The target is a NIPSNAP family protein from Chryseobacterium. Its site combines a helical face with neighboring strand and loop residues.

Target sequence: MYEIPKENKQVFLDRFRDHALRIMKKYGFTIVSIWESEFKDKTEFVYLLEWKDEATMKTAWEGFMADQEWKEIKARTARQYGNFVNEIEDRTLKLTGFSPEKKLLK

Starting binder, a nanobody (VHH): QVQLQESGGGLVQAGGSLRLSCAASGRTSRIKSVGWFRQAPGKEREFVATVVWFVDLIVYADFVKGRFTLSRDNAKNMVYLQMNSLKPEDTAVYYCGAARDPVLDEDEVLYDYWGQGTQVTVSS

Structure prediction before any mutation:
Amino acid sequence: MYEIPKENKQVFLDRFRDHALRIMKKYGFTIVSIWESEFKDKTEFVYLLEWKDEATMKTAWEGFMADQEWKEIKARTARQYGNFVNEIEDRTLKLTGFSPEKKLLK
Amino acid sequence: QVQLQESGGGLVQAGGSLRLSCAASGRTSRIKSVGWFRQAPGKEREFVATVVWFVDLIVYADFVKGRFTLSRDNAKNMVYLQMNSLKPEDTAVYYCGAARDPVLDEDEVLYDYWGQGTQVTVSS
Repeated sequence: MYEIPKENKQVFLDRFRDHALRIMKKYGFTIVSIWESEFKDKTEFVYLLEWKDEATMKTAWEGFMADQEWKEIKARTARQYGNFVNEIEDRTLKLTGFSPEKKLLK
Repeated sequence: QVQLQESGGGLVQAGGSLRLSCAASGRTSRIKSVGWFRQAPGKEREFVATVVWFVDLIVYADFVKGRFTLSRDNAKNMVYLQMNSLKPEDTAVYYCGAARDPVLDEDEVLYDYWGQGTQVTVSS
């Protein structure tokens, strides 16, 4: 989950839609769904990933963060708009046995 | 708010070693990357090394050539830079920087918080 100032919402969303999604797929990310919500002057942006195991997740994140194109995109947006991500929160979730869905992707 | 404090600088002879520390306090859960930079008199700030917190991925500048080792202690919110085989050209003020976004970049623009710096002087 990413907390972003409301005024930077479109820059963040455009970067994710146009670049992050594509590059994440290159490194084997499986994105279940993507959400946003508004609260006061902040946007919360949330996406859910599905992983086989923790080692697979760590390897994918290492590849994505080291990706030269992604690094250049982040640096460019920081120079033009500043660093606008206020907070990032990560959690590992386990699907419960009473969940209405037993699989996250069909 | 995050505060960074460097320590461990000093005067050392060429070929010697120093261990720098970066202590983070305040809302440290916001920190996703910590990097070391240095600035010699009359020069621009230069990247040394960085680590991404949740995947233990570390990148070093080319001039390091295995002489420096970055490590961390998650329980104490500490990042260390072990500097070995020091040369006079390593003389600089060393800064730690922290980013709210996970970064492996050498570009200082991506770091949100900075310490005051610690002086490292290597005599010949």

Numbering runs sequentially along each chain rather than following an antibody scheme. The structures and binding effects described here are plausible, but all are computed rather than measured.

The first candidate puts F54L, L104F and D107Q into the starting nanobody, where F54 rests on target W61 and M65, L104 meets target M65 and A66, and D107 pairs with target R79. The predicted effect on binding is about neutral, so the start remains the running best. F104 keeps the same partners, while L54 and Q107 only graze the target. Gains and losses may cancel.

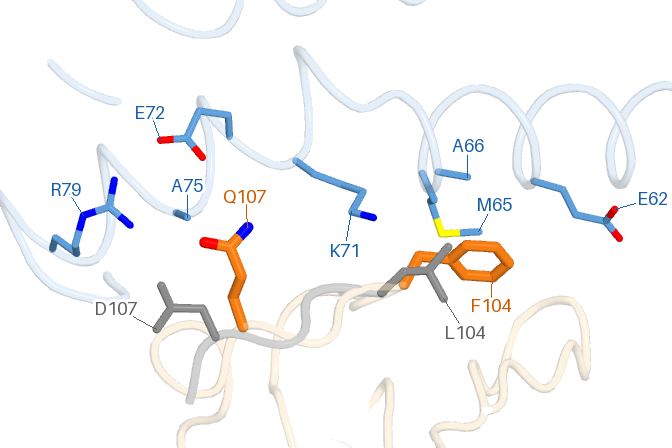
L104F and D107Q near target M65, A66 and R79, with old side chains gray, new ones orange and target residues blue. Throughout, dashed lines are the polar contacts of just the one model drawn; the text goes by what most predictions agree on, which may be fewer bonds.

R30G, D107R and L110Y replace salt bridges to target E87 and R79 and a leucine lying on target K74 and A75. This variant's modelled binding is weaker than the running best's. No reliable pose emerges, though an arginine facing target R79 could be repelled.

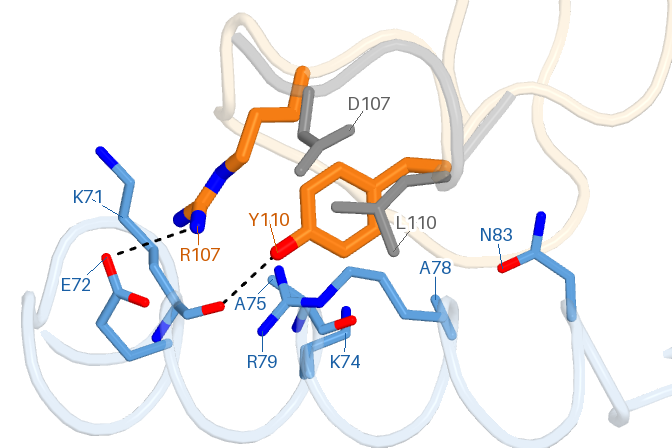
L110Y and D107R near target K74, A75 and R79.

V55A, L57E and D101Y alter residues that touch target K58, touch target E62 and pair with target K74, respectively. By the model's account, they likely diminish binding greatly. The pose is uncertain, but placing glutamate beside target E62 may contribute.

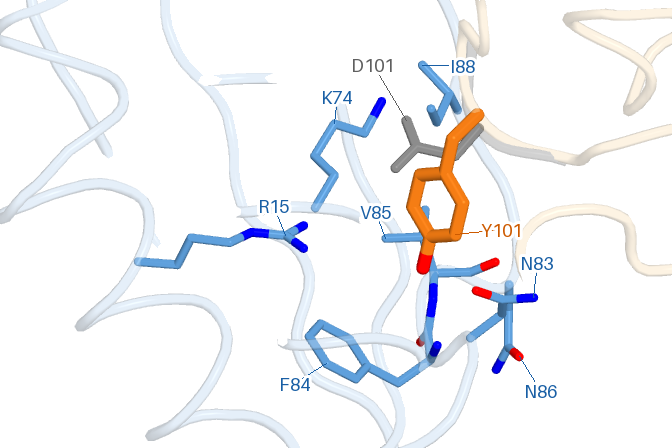
D101Y, laid onto the earlier design's pose, near target K74, V85 and I88.

The next candidate carries L110F, Y111V and D112E. L110 lies on target K74 and A75, while Y111 grazes target N83 and D112 hydrogen-bonds to it. The predicted effect is strongly detrimental. Without a dependable pose, crowding by the larger F110 and E112 is only a guess.

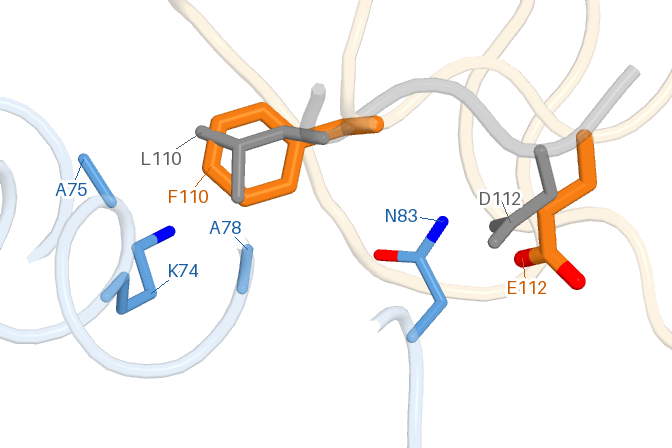
L110F and D112E near target K74, A78 and N83.

P102Y, L104G and E106D all fall in CDR3. The P102 backbone hydrogen-bonds to target K74, L104 meets target M65 and A66, and E106 has no lasting contact. Computed binding is far stronger, and this becomes the running best. Y102 lies against target W61 and I88 and hydrogen-bonds to target D90, suiting a ring with a polar tip. D106 rests on target K71 and pairs with target K74, while G104 makes no stable contact. Binder K32 gains a salt bridge to target D90 as binder R30 and D101 lose theirs. Glycine may let the loop resettle, but no substitution can be credited alone.

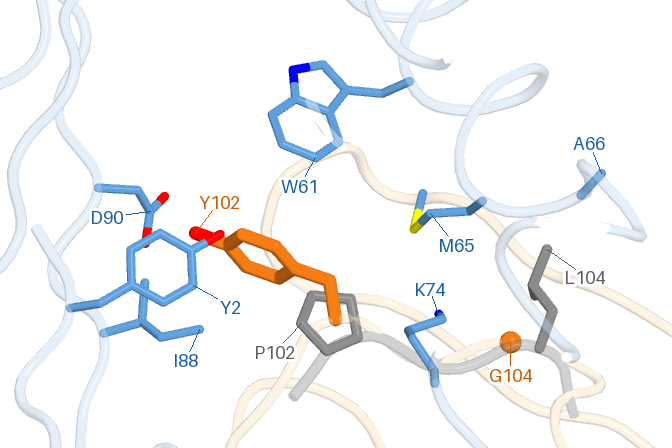
P102Y and L104G near target W61, M65, I88 and D90.

R100P, D101Y and Y111L are made on that design. R100 hydrogen-bonds to target N86 and the backbone of target N83 and V85, D101 touches target I88, and Y111 grazes target N83. The model suggests much diminished binding and gives no trustworthy pose. Proline cannot supply arginine's hydrogen bonds and may distort the loop.

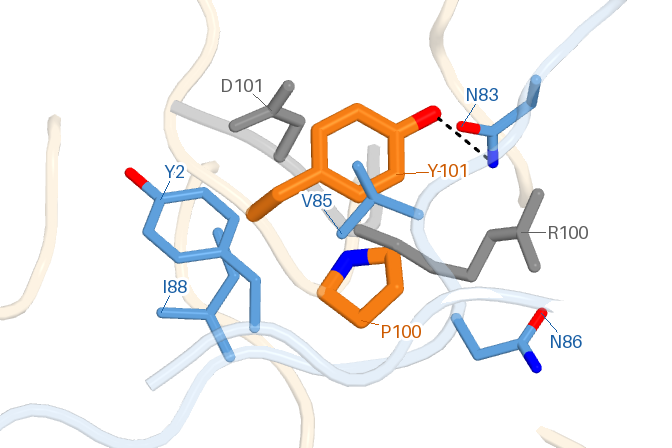
R100P and D101Y near target N83, V85, N86 and I88.

Y102H, D106Y and D107Y change the tyrosine on target W61, I88 and D90 and the aspartates paired with target K74 and R79. The predicted effect is detrimental. H102 still bonds to target D90 but trades W61 and I88 for M65. Y106 bonds to target Q68, and Y107 lies on target K71, E72 and A75. These contacts apparently cannot repay the lost packing and salt bridges.

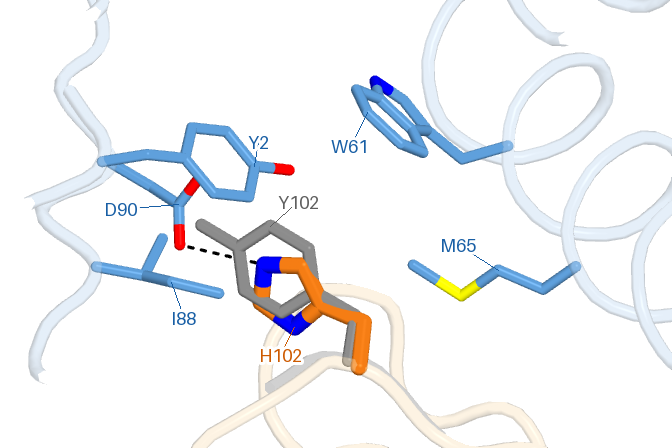
Y102H near target W61, M65, I88 and D90.

W53L and D56E change CDR2 residues that have no persistent target contact. This variant's modelled binding is stronger, making it the running best and the basis for what follows. L53 stays clear of the target, E56 just brushes target K58, and binder V55 loses its contact with that lysine. The contacts do not explain the gain.

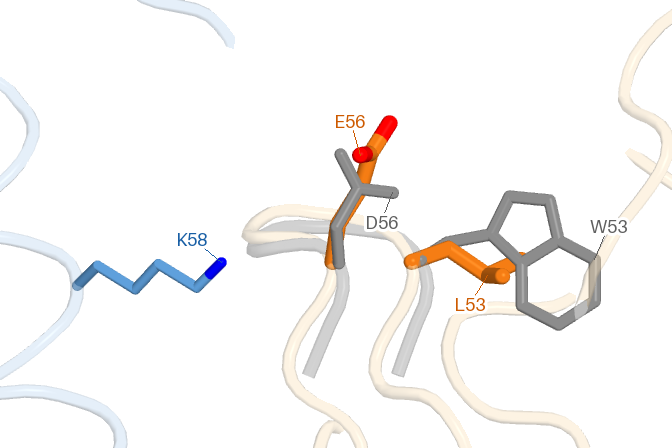
D56E and W53L with target K58.

D105R and Y111M replace an aspartate paired with target K71 and a tyrosine grazing target N83. According to the model, they likely diminish binding. Both new residues only skim those partners, and binder D106 and D107 lose their salt bridges, although D101 regains one. Positive charge probably suits this basic helix poorly.

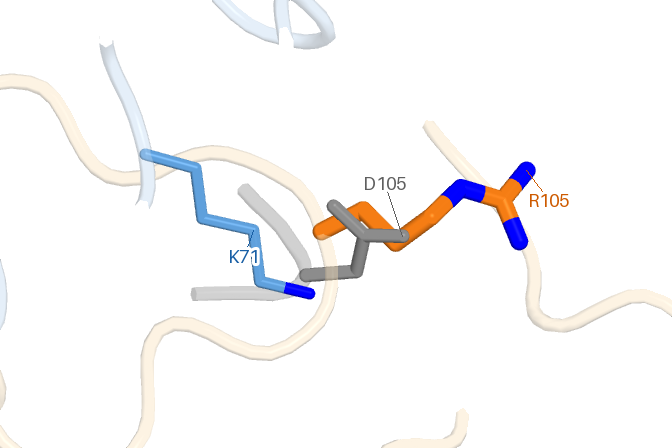
D105R near target K71.

R27Q and Y102E alter an arginine with no stable contact and the tyrosine on target W61, I88 and D90. The computed effect is severely detrimental. Q27 stays unengaged. E102 touches target M65 and I88 but brings its charge close to target D90, and binder K32 and D106 lose their salt bridges. Repulsion and the missing ring are likely causes.

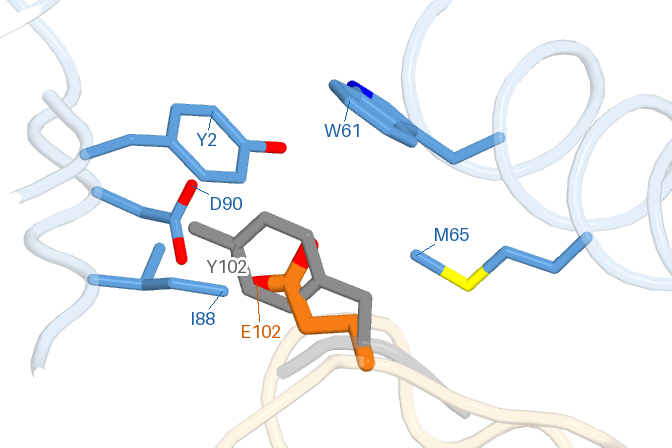
Y102E near target W61, I88 and D90.

Next come V103I and D106N. V103 grazes target M65 and K74, while D106 engages target K71 and K74. Binding is predicted to be weaker than in the running best. I103 remains marginal and N106 holds neither lysine. Asparagine is close to aspartate in size, which suggests that the charge matters.

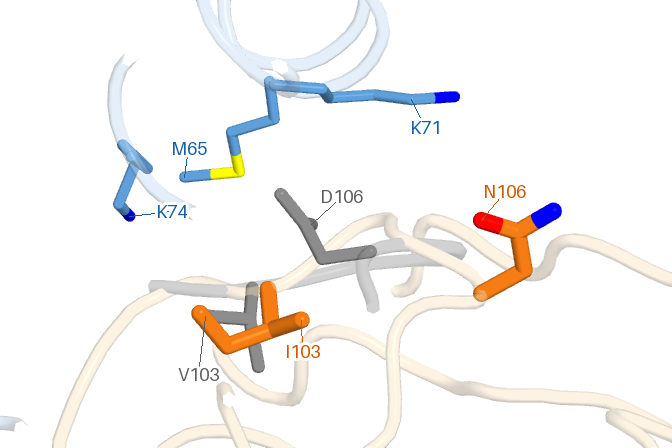
D106N and V103I near target M65, K71 and K74.

L57N and D106A replace the leucine on target E62 and the same aspartate. The model indicates that binding likely falls. N57 touches target E62 and M65, but A106 has no lasting partner, again pointing to the lost carboxylate.

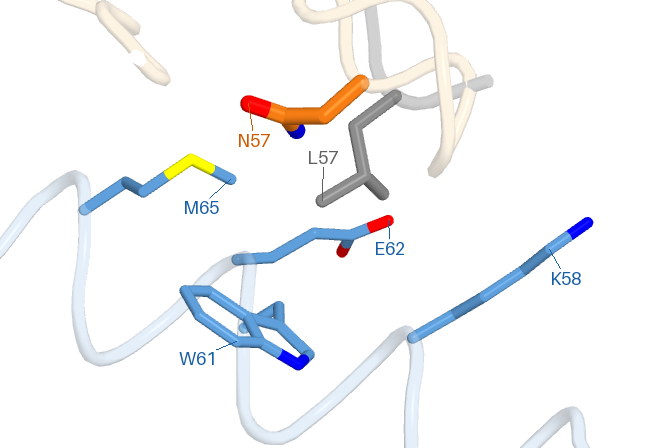
L57N near target E62 and M65.

D101F and D112E change one aspartate resting on target V85 and I88 and another hydrogen-bonded to target N83. The predicted effect is highly detrimental. Both new side chains touch target N83, but its hydrogen bonds with binder positions 100 and 112 disappear. Larger residues may disturb this polar network.

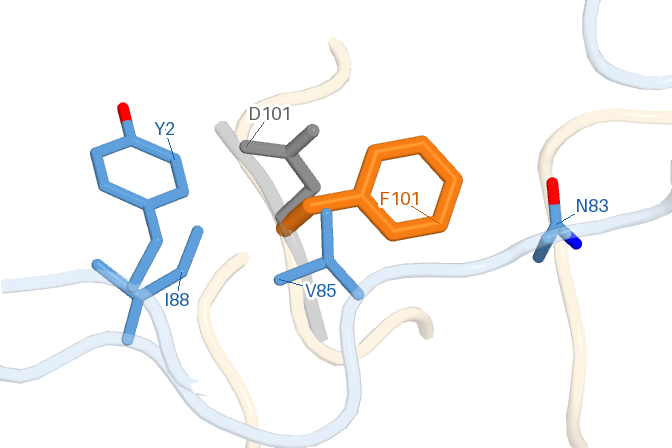
D101F near target N83, V85 and I88.

Another candidate combines L57M, D107I and V109M. L57 touches target E62, D107 pairs with target R79, and V109 lies on target A75, A78 and R79. Modelled binding is weaker than the running best's. Binder M57 adds target M65, and I107 takes over target A75 from position 109. Salt bridges from binder positions 106 and 107 vanish, probably outweighing the added packing.

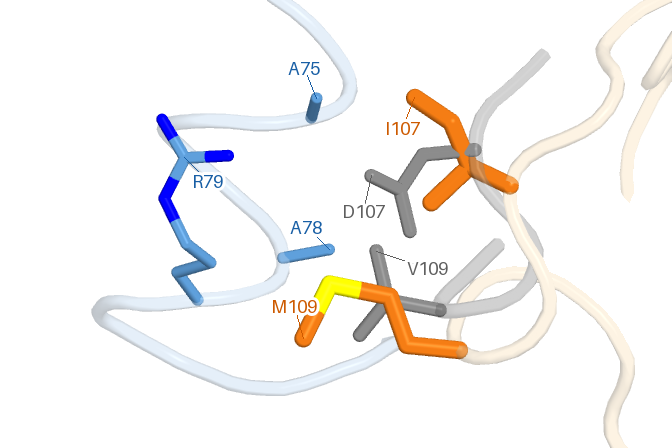
V109M and D107I near target A75, A78 and R79.

G104L and V109I enlarge a glycine grazing target M65 and the valine on target A75, A78 and R79. From the model, they likely reduce binding. L104 regains target M65 and A66, but I109 loses target A75 and binder D106 leaves both lysines. This fits the idea that glycine helps position D106.

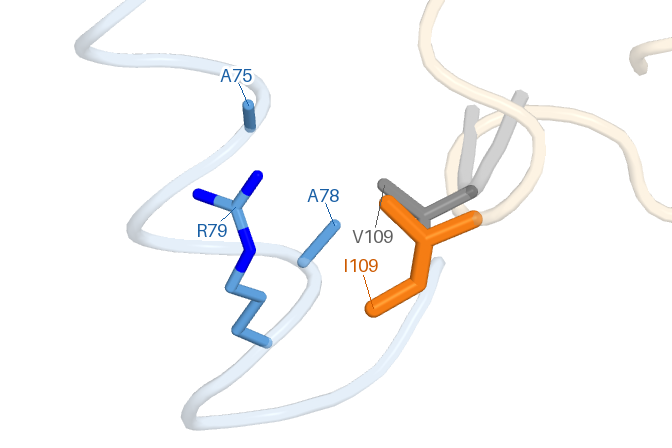
V109I near target A75, A78 and R79.

F54M, V55N and L110K follow. F54 lies on target M57, W61 and D90, V55 on target W61, and L110 on target K74 and A78. The predicted effect is sharply detrimental, and no convincing pose results. Poorer nonpolar cover of target W61 and a lysine beside target K74 could both contribute.

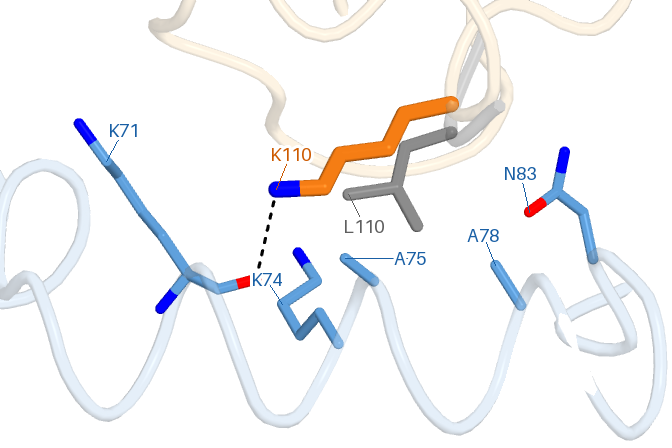
L110K near target K71, K74 and A78.

V52T and V103D replace one valine resting on target M65 and another grazing target M65 and K74. This variant's computed binding is far weaker. T52 keeps its contact and D103 pairs with target K74, but binder Y102 leaves target W61, binder K32 loses target D90, and binder D106 slips off target K71. The new salt bridge may pull the loop out of place.

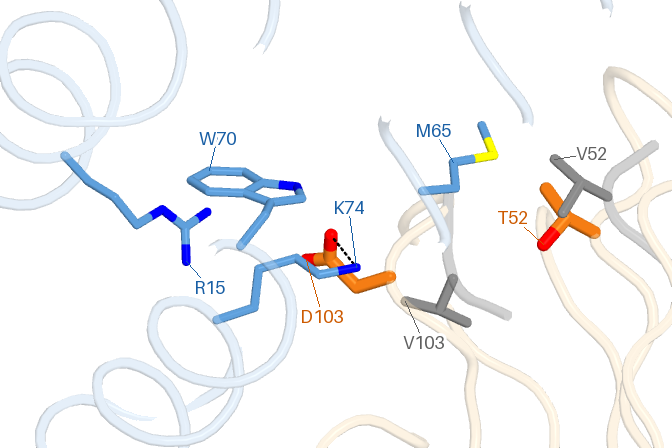
V103D and V52T near target M65 and K74.

The overall best carries W53L, D56E, P102Y, L104G and E106D. It is predicted to bind far better than the start, with moderate confidence in the modelled interface.

Its sequence: QVQLQESGGGLVQAGGSLRLSCAASGRTSRIKSVGWFRQAPGKEREFVATVVLFVELIVYADFVKGRFTLSRDNAKNMVYLQMNSLKPEDTAVYYCGAARDYVGDDDEVLYDYWGQGTQVTVSS

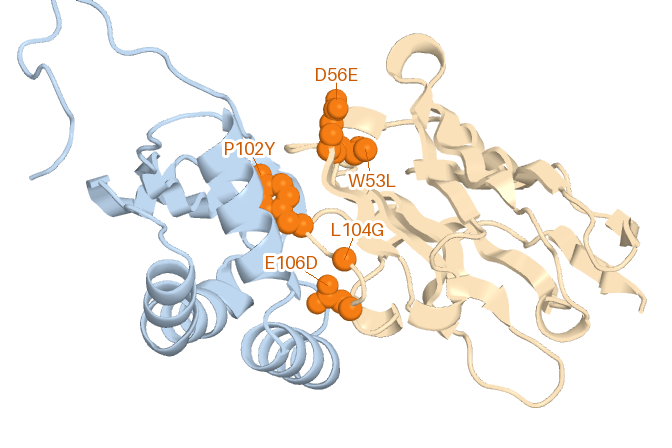
The whole final complex, with the target pale blue, the binder pale orange and side chains that differ from the start as orange spheres.

The predictions favor a binder with tyrosine at 102, spanning target W61, I88 and D90, and lysine at 32 to pair with that aspartate. Nonpolar binder residues at 52, 54, 55 and 57 cover the helix around target W61 and M65. Aspartates at 105, 106 and 107 match target K71, K74 and R79, perhaps helped by glycine at 104, while binder V109 and L110 provide aliphatic packing around target A78. Binder R100 and D112 supply hydrogen bonds around target N83, with a small D101 beside target V85 and I88.

Because substitutions come in groups, these preferences are inferences. The predictions favor avoiding positive charge opposite the basic helix, acids at binder 102 or 103, bulk at 101, and extra packing gained at the expense of the D106 salt bridge.